# Editing a minibinder against a transglycosylase SLT domain protein

The target was a transglycosylase SLT domain-containing protein from a Verrucomicrobiota bacterium.

Target sequence: MAQKNFGKQIAAAVEGTHYSVDHIYGIACQETAYFWLRLIDKLSAEDVCARCVLDASGDAPNTTRKAFPTDTKAFRNEYGNERTDPLIEEEANKTRVLRGYSRKNWVYKGYGLFQYDLQFIRVDPDFFFQKQWYCFDACLERVMRELRGTWARHGNIFEAIRAYNGAGHRAAVYAQNESRIRALPET

Starting binder, 68 residues: EEDFFELMLRAAKVLRHSDVDPEALDDFVDASEVVQRLSKRGVDPSSPVYQEALRELEKTVDDLERNS

Structure prediction before any mutation:
Amino acid sequence: MAQKNFGKQIAAAVEGTHYSVDHIYGIACQETAYFWLRLIDKLSAEDVCARCVLDASGDAPNTTRKAFPTDTKAFRNEYGNERTDPLIEEEANKTRVLRGYSRKNWVYKGYGLFQYDLQFIRVDPDFFFQKQWYCFDACLERVMRELRGTWARHGNIFEAIRAYNGAGHRAAVYAQNESRIRALPET
Amino acid sequence: EEDFFELMLRAAKVLRHSDVDPEALDDFVDASEVVQRLSKRGVDPSSPVYQEALRELEKTVDDLERNS
Repeated sequence: MAQKNFGKQIAAAVEGTHYSVDHIYGIACQETAYFWLRLIDKLSAEDVCARCVLDASGDAPNTTRKAFPTDTKAFRNEYGNERTDPLIEEEANKTRVLRGYSRKNWVYKGYGLFQYDLQFIRVDPDFFFQKQWYCFDACLERVMRELRGTWARHGNIFEAIRAYNGAGHRAAVYAQNESRIRALPET
Repeated sequence: EEDFFELMLRAAKVLRHSDVDPEALDDFVDASEVVQRLSKRGVDPSSPVYQEALRELEKTVDDLERNS
């Protein structure tokens, strides 16, 4: 029901592309449905977007990141306390508390309904520092830009989406040992 | 046979066009979170633990489709 308001924006965004509205909904589901589907009757659509601050990679035990920021320390070293502390306390910890988790001194790496990755902060700083992921249209613009790029490289719808998904995994480099990975209780 | 995105695409189609049974929705949310956590931790999609999670997710998507 709340998703019906995004349907018109998504339909406009995919017009003239090889992607359907269903493909975009599928990506949103894959990225964040486990988080927002239980909240959609409790929060506005904008508040759901705002709270989609997820991904503890690089900071949570037994996780790593290849892409900047490799962890919260690396981010704080580059951007300083005044820019880092709000992303921790006003954003990551709000999501953690909402999910029933304890507070941590961690900057999260995925922002918005489509989890735009913090690795882009050096070329797209206002998206993060101006809280643009609160706006669905800003999130949609970024995912469509990435999907246009993967379509141009692959020319096949499922390969283009698979490549889009792989870009997120490349930013977060995890150990391939399943026993160590299965010991991680949260992300 | 279906990967994580293909299952999410099926679920998204149901969720866009139908009111769904709340219990089926809860099962889908739980199963999708398991696969999402495995994906975020970089677990190989071909591994037995990932494939088992996908099979459980597929069951929930089947239920969503059946009960919509």

All structures and binding outcomes here came from computed models of the complex, and none was measured.

## Trial 1: P48L

Honestly, the P48L mutant looked like a wash for predicted binding. Binder position 48 sat in helix 3, where neither proline nor leucine kept in touch with the target. The extra hydrophobic surface apparently had nothing to bury itself against, so the starting design remained the running best.

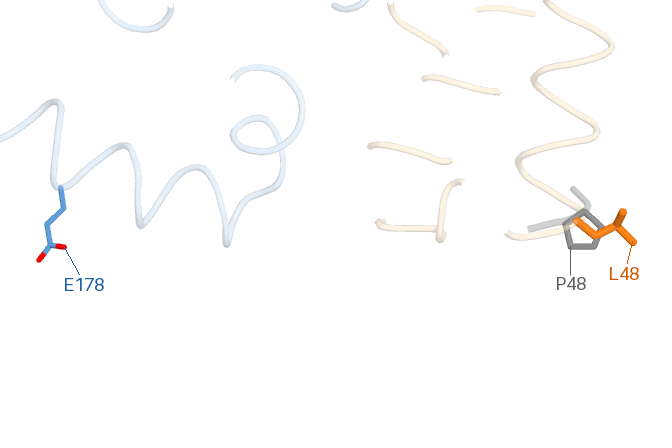
P48L near target E178, with the old side chain gray, the new one orange and target residues blue, as in all the close-ups. Each close-up shows one of several predicted models, with close polar atoms joined by dashes; the description keeps to bonds found in a majority of the models.

## Trial 2: F4Q

With F4Q in this binder, modelled binding stayed put. F4, in helix 1, lay against target Q30, and glutamine did the same. That contact did not seem to need an aromatic ring, but the swap earned nothing and was not kept.

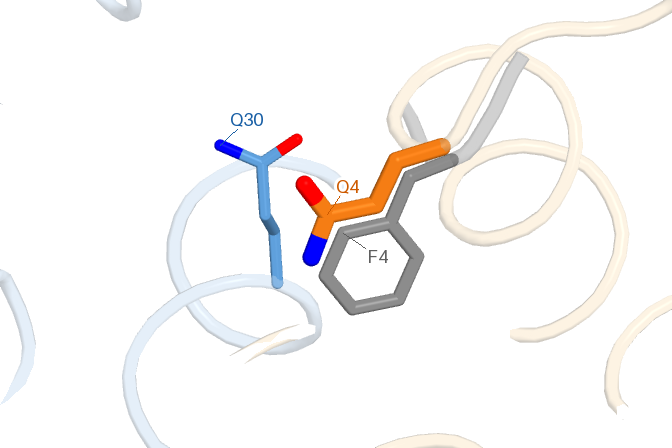
F4Q beside target Q30.

## Trial 3: L9R/L15F/D19I

Grafting L9R/L15F/D19I onto the running best loosened its predicted grip. In helix 1, L9 had rested against target D22 and H23, whereas arginine kept only D22 and formed no salt bridge with it. F15 added target C29 to the existing L37 contact, and loop position 19 stayed off the interface. Binder R16 also lost target V21.

Larger side chains may have disturbed the seating of helix 1, though no single edit could be blamed. The set was dropped.

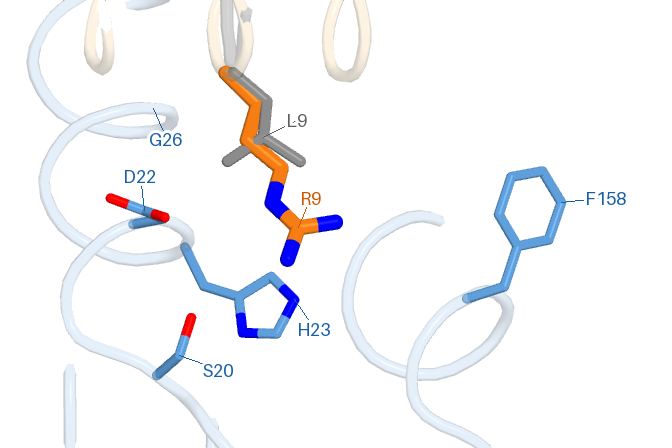
L9R with target S20, D22, H23, G26 and F158.

## Trial 4: E6P/L15V/F28M

Predicted affinity for the E6P/L15V/F28M variant fell sharply, and the set was discarded. Beforehand, binder E6 had touched target F158, while L15 in helix 1 and F28 in helix 2 both met target L37. The variant could not be placed reliably on the target, leaving no new contacts to interpret.

Proline lacks the backbone NH used in helical hydrogen bonding, and valine favors helices less than leucine does. A destabilized helix 1 was therefore plausible, but unproven.

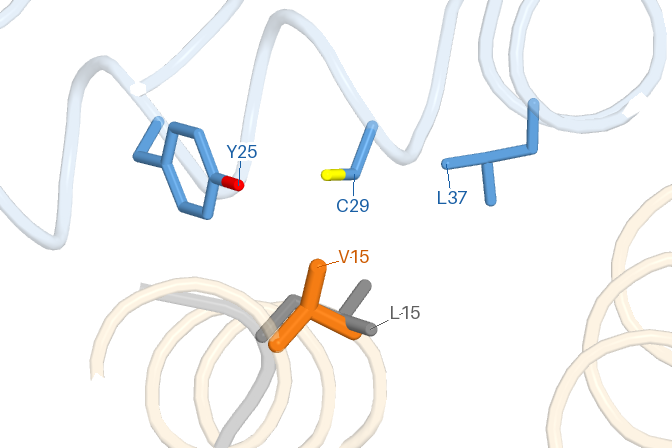
L15V with target Y25, C29 and L37.

## Trial 5: P48Q

With P48Q, the design ranked alongside the running best in predicted binding. Glutamine just grazed target E178, where proline had made no lasting contact. With a polar and a hydrophobic replacement both neutral, this helix 3 position looked peripheral. P48 stayed.

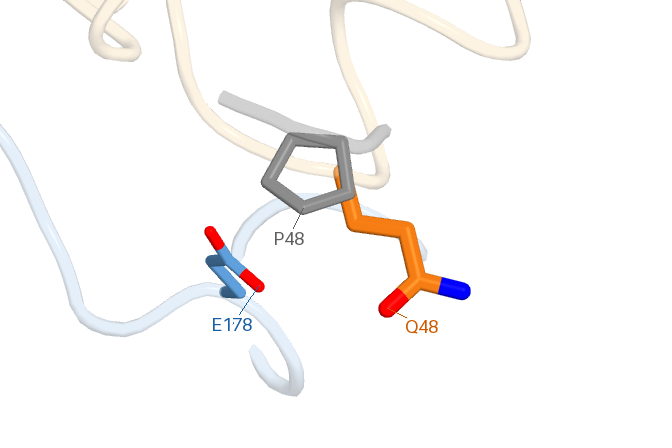
P48Q near target E178.

## Trial 6: E6D

The E6D variant was expected to bind on par with the running best. Aspartate preserved the charge in helix 1 but was one methylene shorter, and it no longer reached target F158. That contact presumably contributed little. The edit was not adopted.

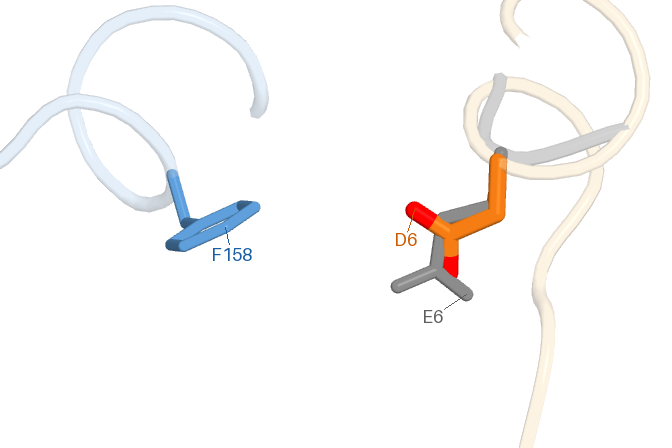
E6D near target F158.

## Trial 7: F5L

The F5L mutant looked like a step backward in the models. The F5 ring, in helix 1, had nestled among target H23, G26, I27, Q30 and I161, and leucine held on to I161 alone. Binder L9 also lost target D22, and binder L25 lost target L37. A new salt bridge from binder E6 to target R162 did not compensate.

Hydrophobicity alone was evidently insufficient. A broad, flat ring probably suited the space beside target G26, which has no side chain to fill it. F5 was retained.

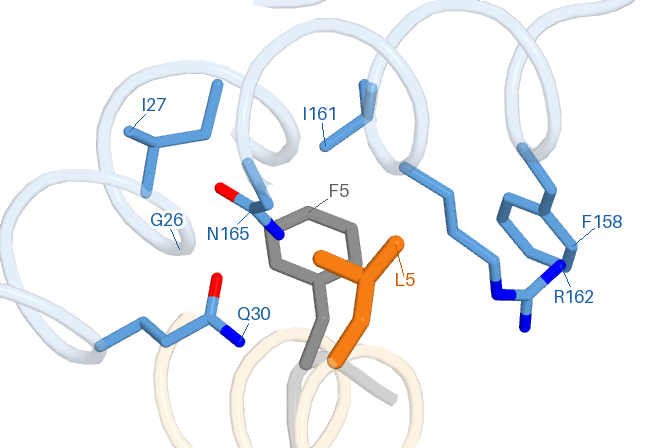
F5L among target G26, I27, Q30, F158, I161, R162 and N165.

## Trial 8: L9E/R16W/G42L

Making L9E/R16W/G42L sent computed binding far down. In helix 1, glutamate only brushed the target D22/H23 patch that L9 had covered, and it put a negative charge near D22. Tryptophan kept R16's contact with target Y25 but gave up V21 and the salt bridge to D22. Loop residue 42 went from skimming target Q176 to resting on V173. Binder F5 also lost target Q30, and binder L15 lost target L37.

Removing a positive partner for D22 while adding a negative neighbor was a likely cause, although the edits were not separated. None was kept.

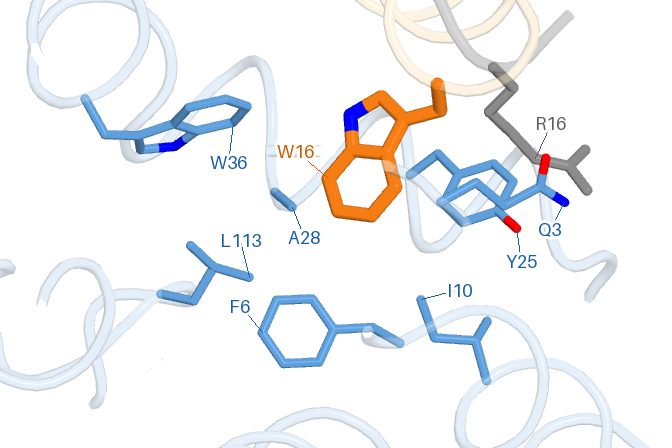
R16W with target Q3, F6, I10, Y25, A28, W36 and L113.

## Trial 9: D3G/R37L/R41Q

Adding D3G/R37L/R41Q left the predicted grip unchanged. Glycine removed loop residue D3's faint contact with target R162. In helix 2, leucine relieved the closeness of two positive charges, binder R37 and target R99, but sacrificed a hydrogen bond to target Y101 and only grazed T187.

R41 had lain against target I181 and P185. Glutamine instead touched I181 and L184, with backbone-involving hydrogen bonds to Q176 and I181. Gains and losses may have cancelled, or all been minor. The running best stood.

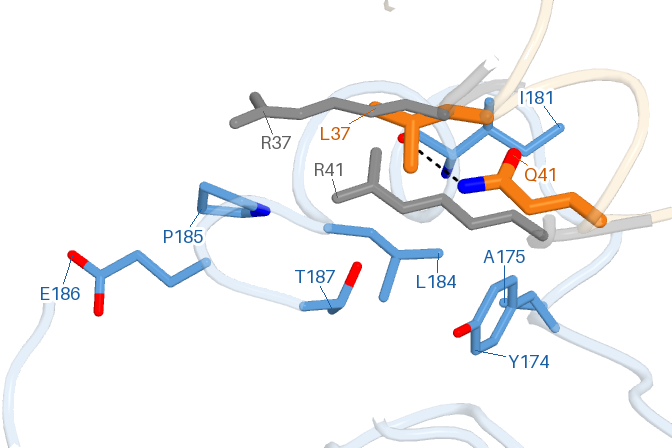
R41Q and R37L with target Y174, A175, I181, L184, P185, E186 and T187.

## Trial 10: M8S

Predicted affinity for the M8S variant went up. Methionine in helix 1 had pressed against target C29 and Q30, and the much smaller serine kept Q30. Binder A12 and F28 now both reached target C29, while binder R16 lost target V21.

My reading was that methionine had acted as a spacer, and trimming it let its neighbors settle against the target helix. No serine hydrogen bond to the target appeared, so size seemed the likelier explanation. M8S became the running best.

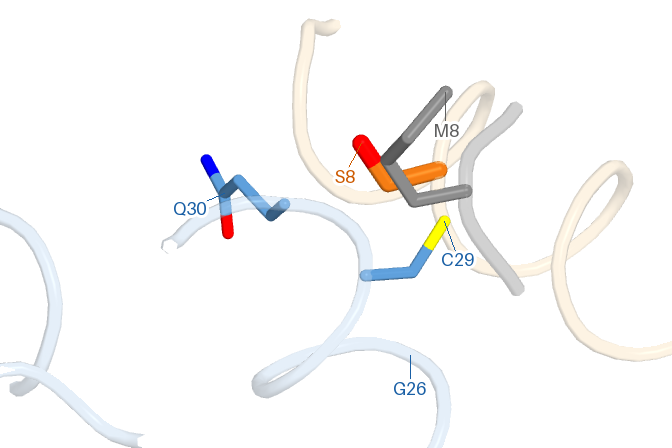
M8S beside target G26, C29 and Q30.

## Trial 11: F5M/D26N/K40R

With F5M/D26N/K40R, the design ranked far below the running best as a predicted binder. Methionine kept target I27, Q30 and I161 and reached N165, but lost the ring's contacts with H23, G26 and F158. Binder L9 gained target G26, while both L9 and K13 lost target D22.

In helix 2, D26N reduced a salt bridge with target R38 to a hydrogen bond. R40 still touched target D55 but traded lysine's salt bridge there for a hydrogen bond to Y34. Given F5L, the missing ring was a good suspect, though the lost charge pairs could also have mattered. The set was rejected.

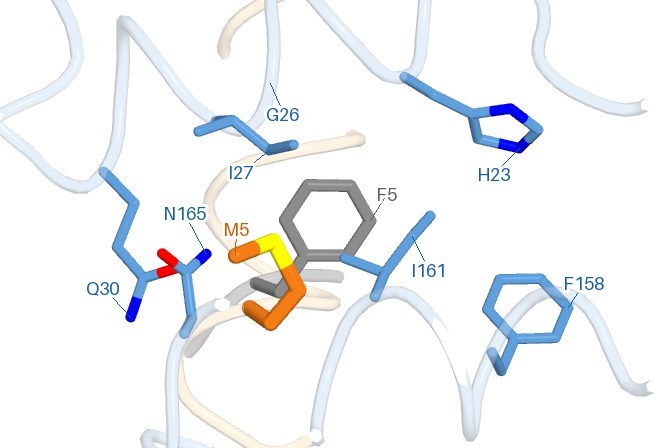
F5M among target H23, G26, I27, Q30, F158, I161 and N165.

## Trial 12: R16K

The R16K variant was predicted to bind about as well as the running best. Lysine reproduced both of arginine's roles in helix 1, pairing with target D22 and lying along Y25. A positive charge on a long aliphatic stem seemed to be enough. R16 stayed in place.

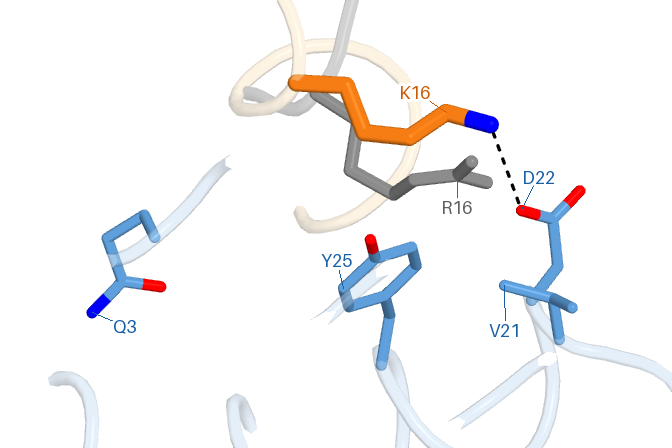
R16K with target Q3, V21, D22 and Y25.

## Trial 13: A11Y/A12L/L15M

In the models, the A11Y/A12L/L15M mutant looked like a big step backward. All the edits lay in helix 1. Tyrosine leaned on target C29 and L37, where A11 had only skimmed C29. Leucine kept A12's partners, target Y25 and C29, while M15 lost L37.

Elsewhere, binder R41 gained target T63, but binder D3 lost its salt bridge to target R162, F5 lost target Q30 and L9 lost target H23. Replacing the alanines with bulky residues may have levered the helix away, the reverse of what M8S seemed to do. The edits were dropped without being tested separately.

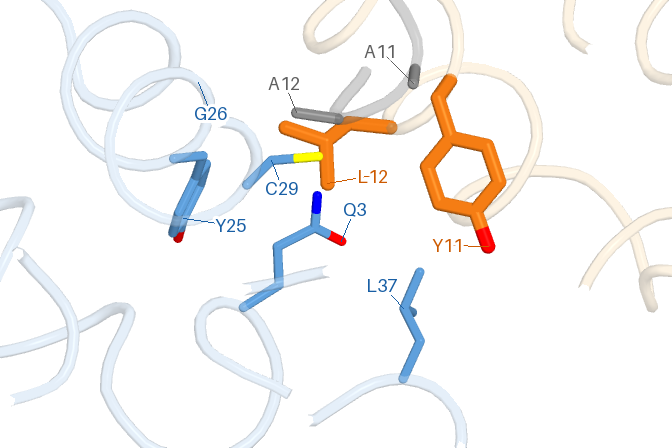
A12L and A11Y with target Q3, Y25, G26, C29 and L37.

## Trial 14: F5Y

With F5Y in this binder, modelled binding went up. Tyrosine preserved the ring's contacts with target G26, I27, Q30, F158 and I161, and turned the contact with H23 into a hydrogen bond to its backbone. The added hydroxyl presumably found a polar partner without sacrificing the aromatic fit. The running best now carried F5Y/M8S.

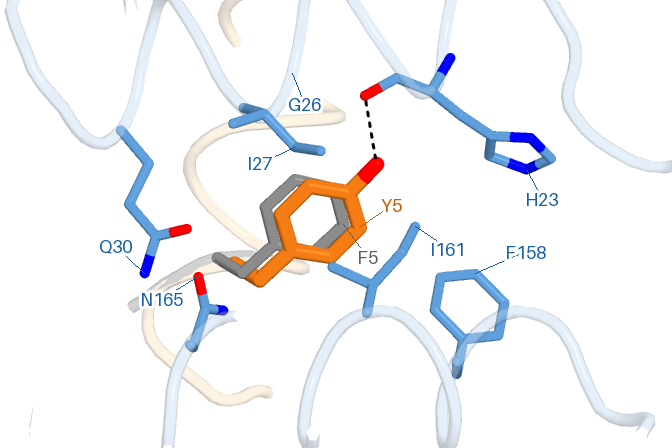
F5Y among target H23, G26, I27, Q30, F158, I161 and N165.

## Trial 15: F28Y

Grafting F28Y onto the running best made no real difference to its predicted grip. The helix 2 ring kept target L37 but lost C29, and its new hydroxyl found no hydrogen bond with the target. Either aromatic seemed acceptable here, and the edit was not carried forward.

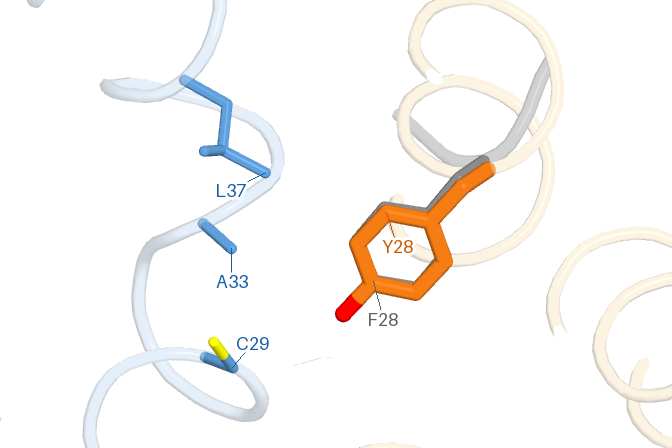
F28Y beside target C29, A33 and L37.

## Trial 16: F28Y/V29L/Q36N

Predicted affinity for the F28Y/V29L/Q36N variant rose. All the edits were in helix 2. Y28 only brushed target C29 and A33, whereas phenylalanine had sat against C29 and L37. Leucine retained V29's contacts with target Y34, L37 and R38 and extended to A33. The shorter N36 kept target Y34 and added hydrogen bonds to the backbone of Q30 and E31.

Binder K40 also gained a salt bridge to target E31. Meanwhile, binder S8 and A12 lost target C29, and binder L15 lost target L37.

Since F28Y alone had been neutral, the gain probably involved fuller packing by L29, the backbone bonds from N36, or both. The whole set joined the running best.

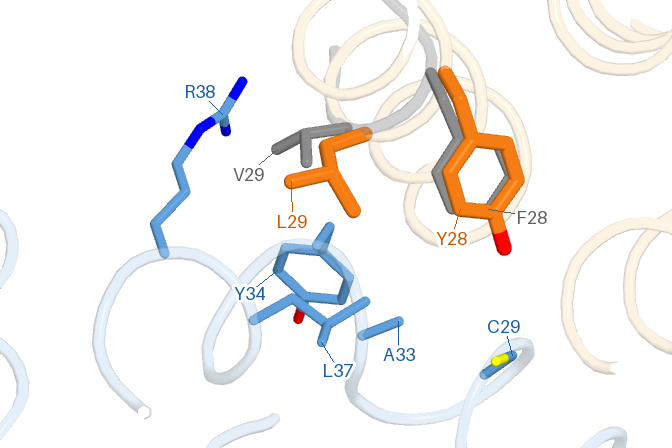
V29L and F28Y with target C29, A33, Y34, L37 and R38.

## Trial 17: Y5I/S32T/D44R

With Y5I/S32T/D44R, the design ranked below the running best in computed binding. Isoleucine kept target I27, Q30 and I161 but lost G26, F158 and the hydrogen bond to the H23 backbone. Binder L9 again lost target D22. In helix 2, T32 grazed target C29 much as serine had, and also Q30, while loop position 44 remained out of contact.

Y5I was the likeliest cause, as it echoed the other ringless replacements, but it was not isolated. The set was discarded.

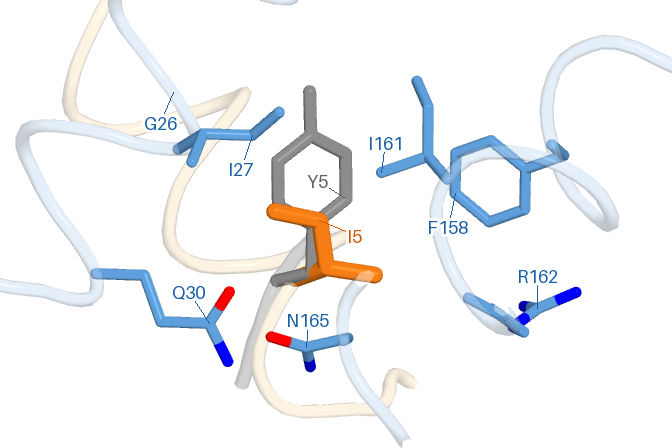
Y5I among target G26, I27, Q30, F158, I161, R162 and N165.

## Trial 18: K40R

The K40R variant was expected to show binding on par with the running best. Arginine in helix 2 kept lysine's salt bridge to target E31, and added a hydrogen bond to the E31 backbone, a salt bridge to D55 and contact with Q115. The contacts did not explain why this richer network brought no gain. K40 stayed.

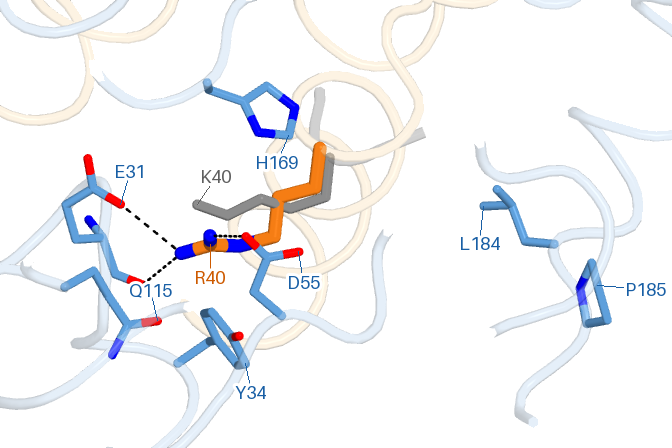
K40R with target E31, Y34, D55, Q115, H169, L184 and P185.

## The final design and what the target wants

The overall best design came from trial 16 and carried F5Y/M8S/F28Y/V29L/Q36N. Its predicted binding was far better than that of the starting design, and its interface was modelled with confidence.

Final sequence: EEDFYELSLRAAKVLRHSDVDPEALDDYLDASEVVNRLSKRGVDPSSPVYQEALRELEKTVDDLERNS

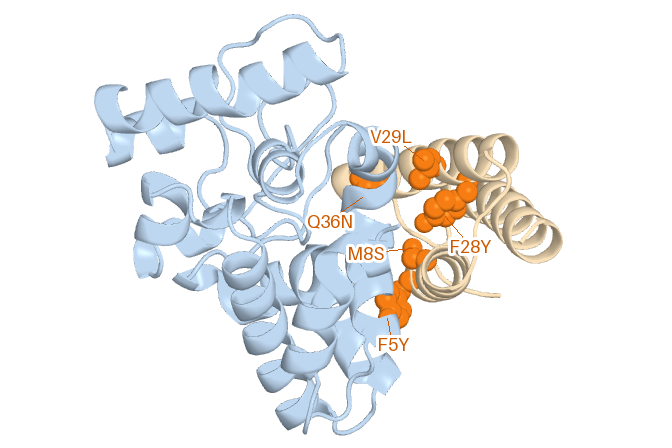
The whole final complex, with the target pale blue, the binder pale orange and side chains that differ from the start shown as orange spheres.

In binder helix 1, the predictions favored an aromatic anchor at position 5, ideally tyrosine, lying among target G26, I27, Q30, F158 and I161 and bonding to the H23 backbone. They preferred a small side chain at 8. Less directly, they supported keeping alanine at 11 and 12 and leucine at 9. Position 16 suited either arginine or lysine, paired with target D22 and resting on Y25.

In helix 2, the favored combination put leucine at 29 against target A33, Y34, L37 and R38, and asparagine at 36 against the backbone of Q30 and E31. Position 28 accepted phenylalanine or tyrosine, and 40 accepted lysine or arginine near target E31. Complementary charges completed the modelled interface, though their individual worth was not established: binder D3 and E6 paired with target R162, D26 and D30 with target R38, and E33 with target R99. Positions 4 and 48 were indifferent to the edits tried.

The predictions argued most clearly against losing the ring at position 5. On the weaker evidence of combined edits, they also disfavored proline early in helix 1, bulky residues facing target Y25 and C29, and swapping the positive charge near target D22 for a negative one.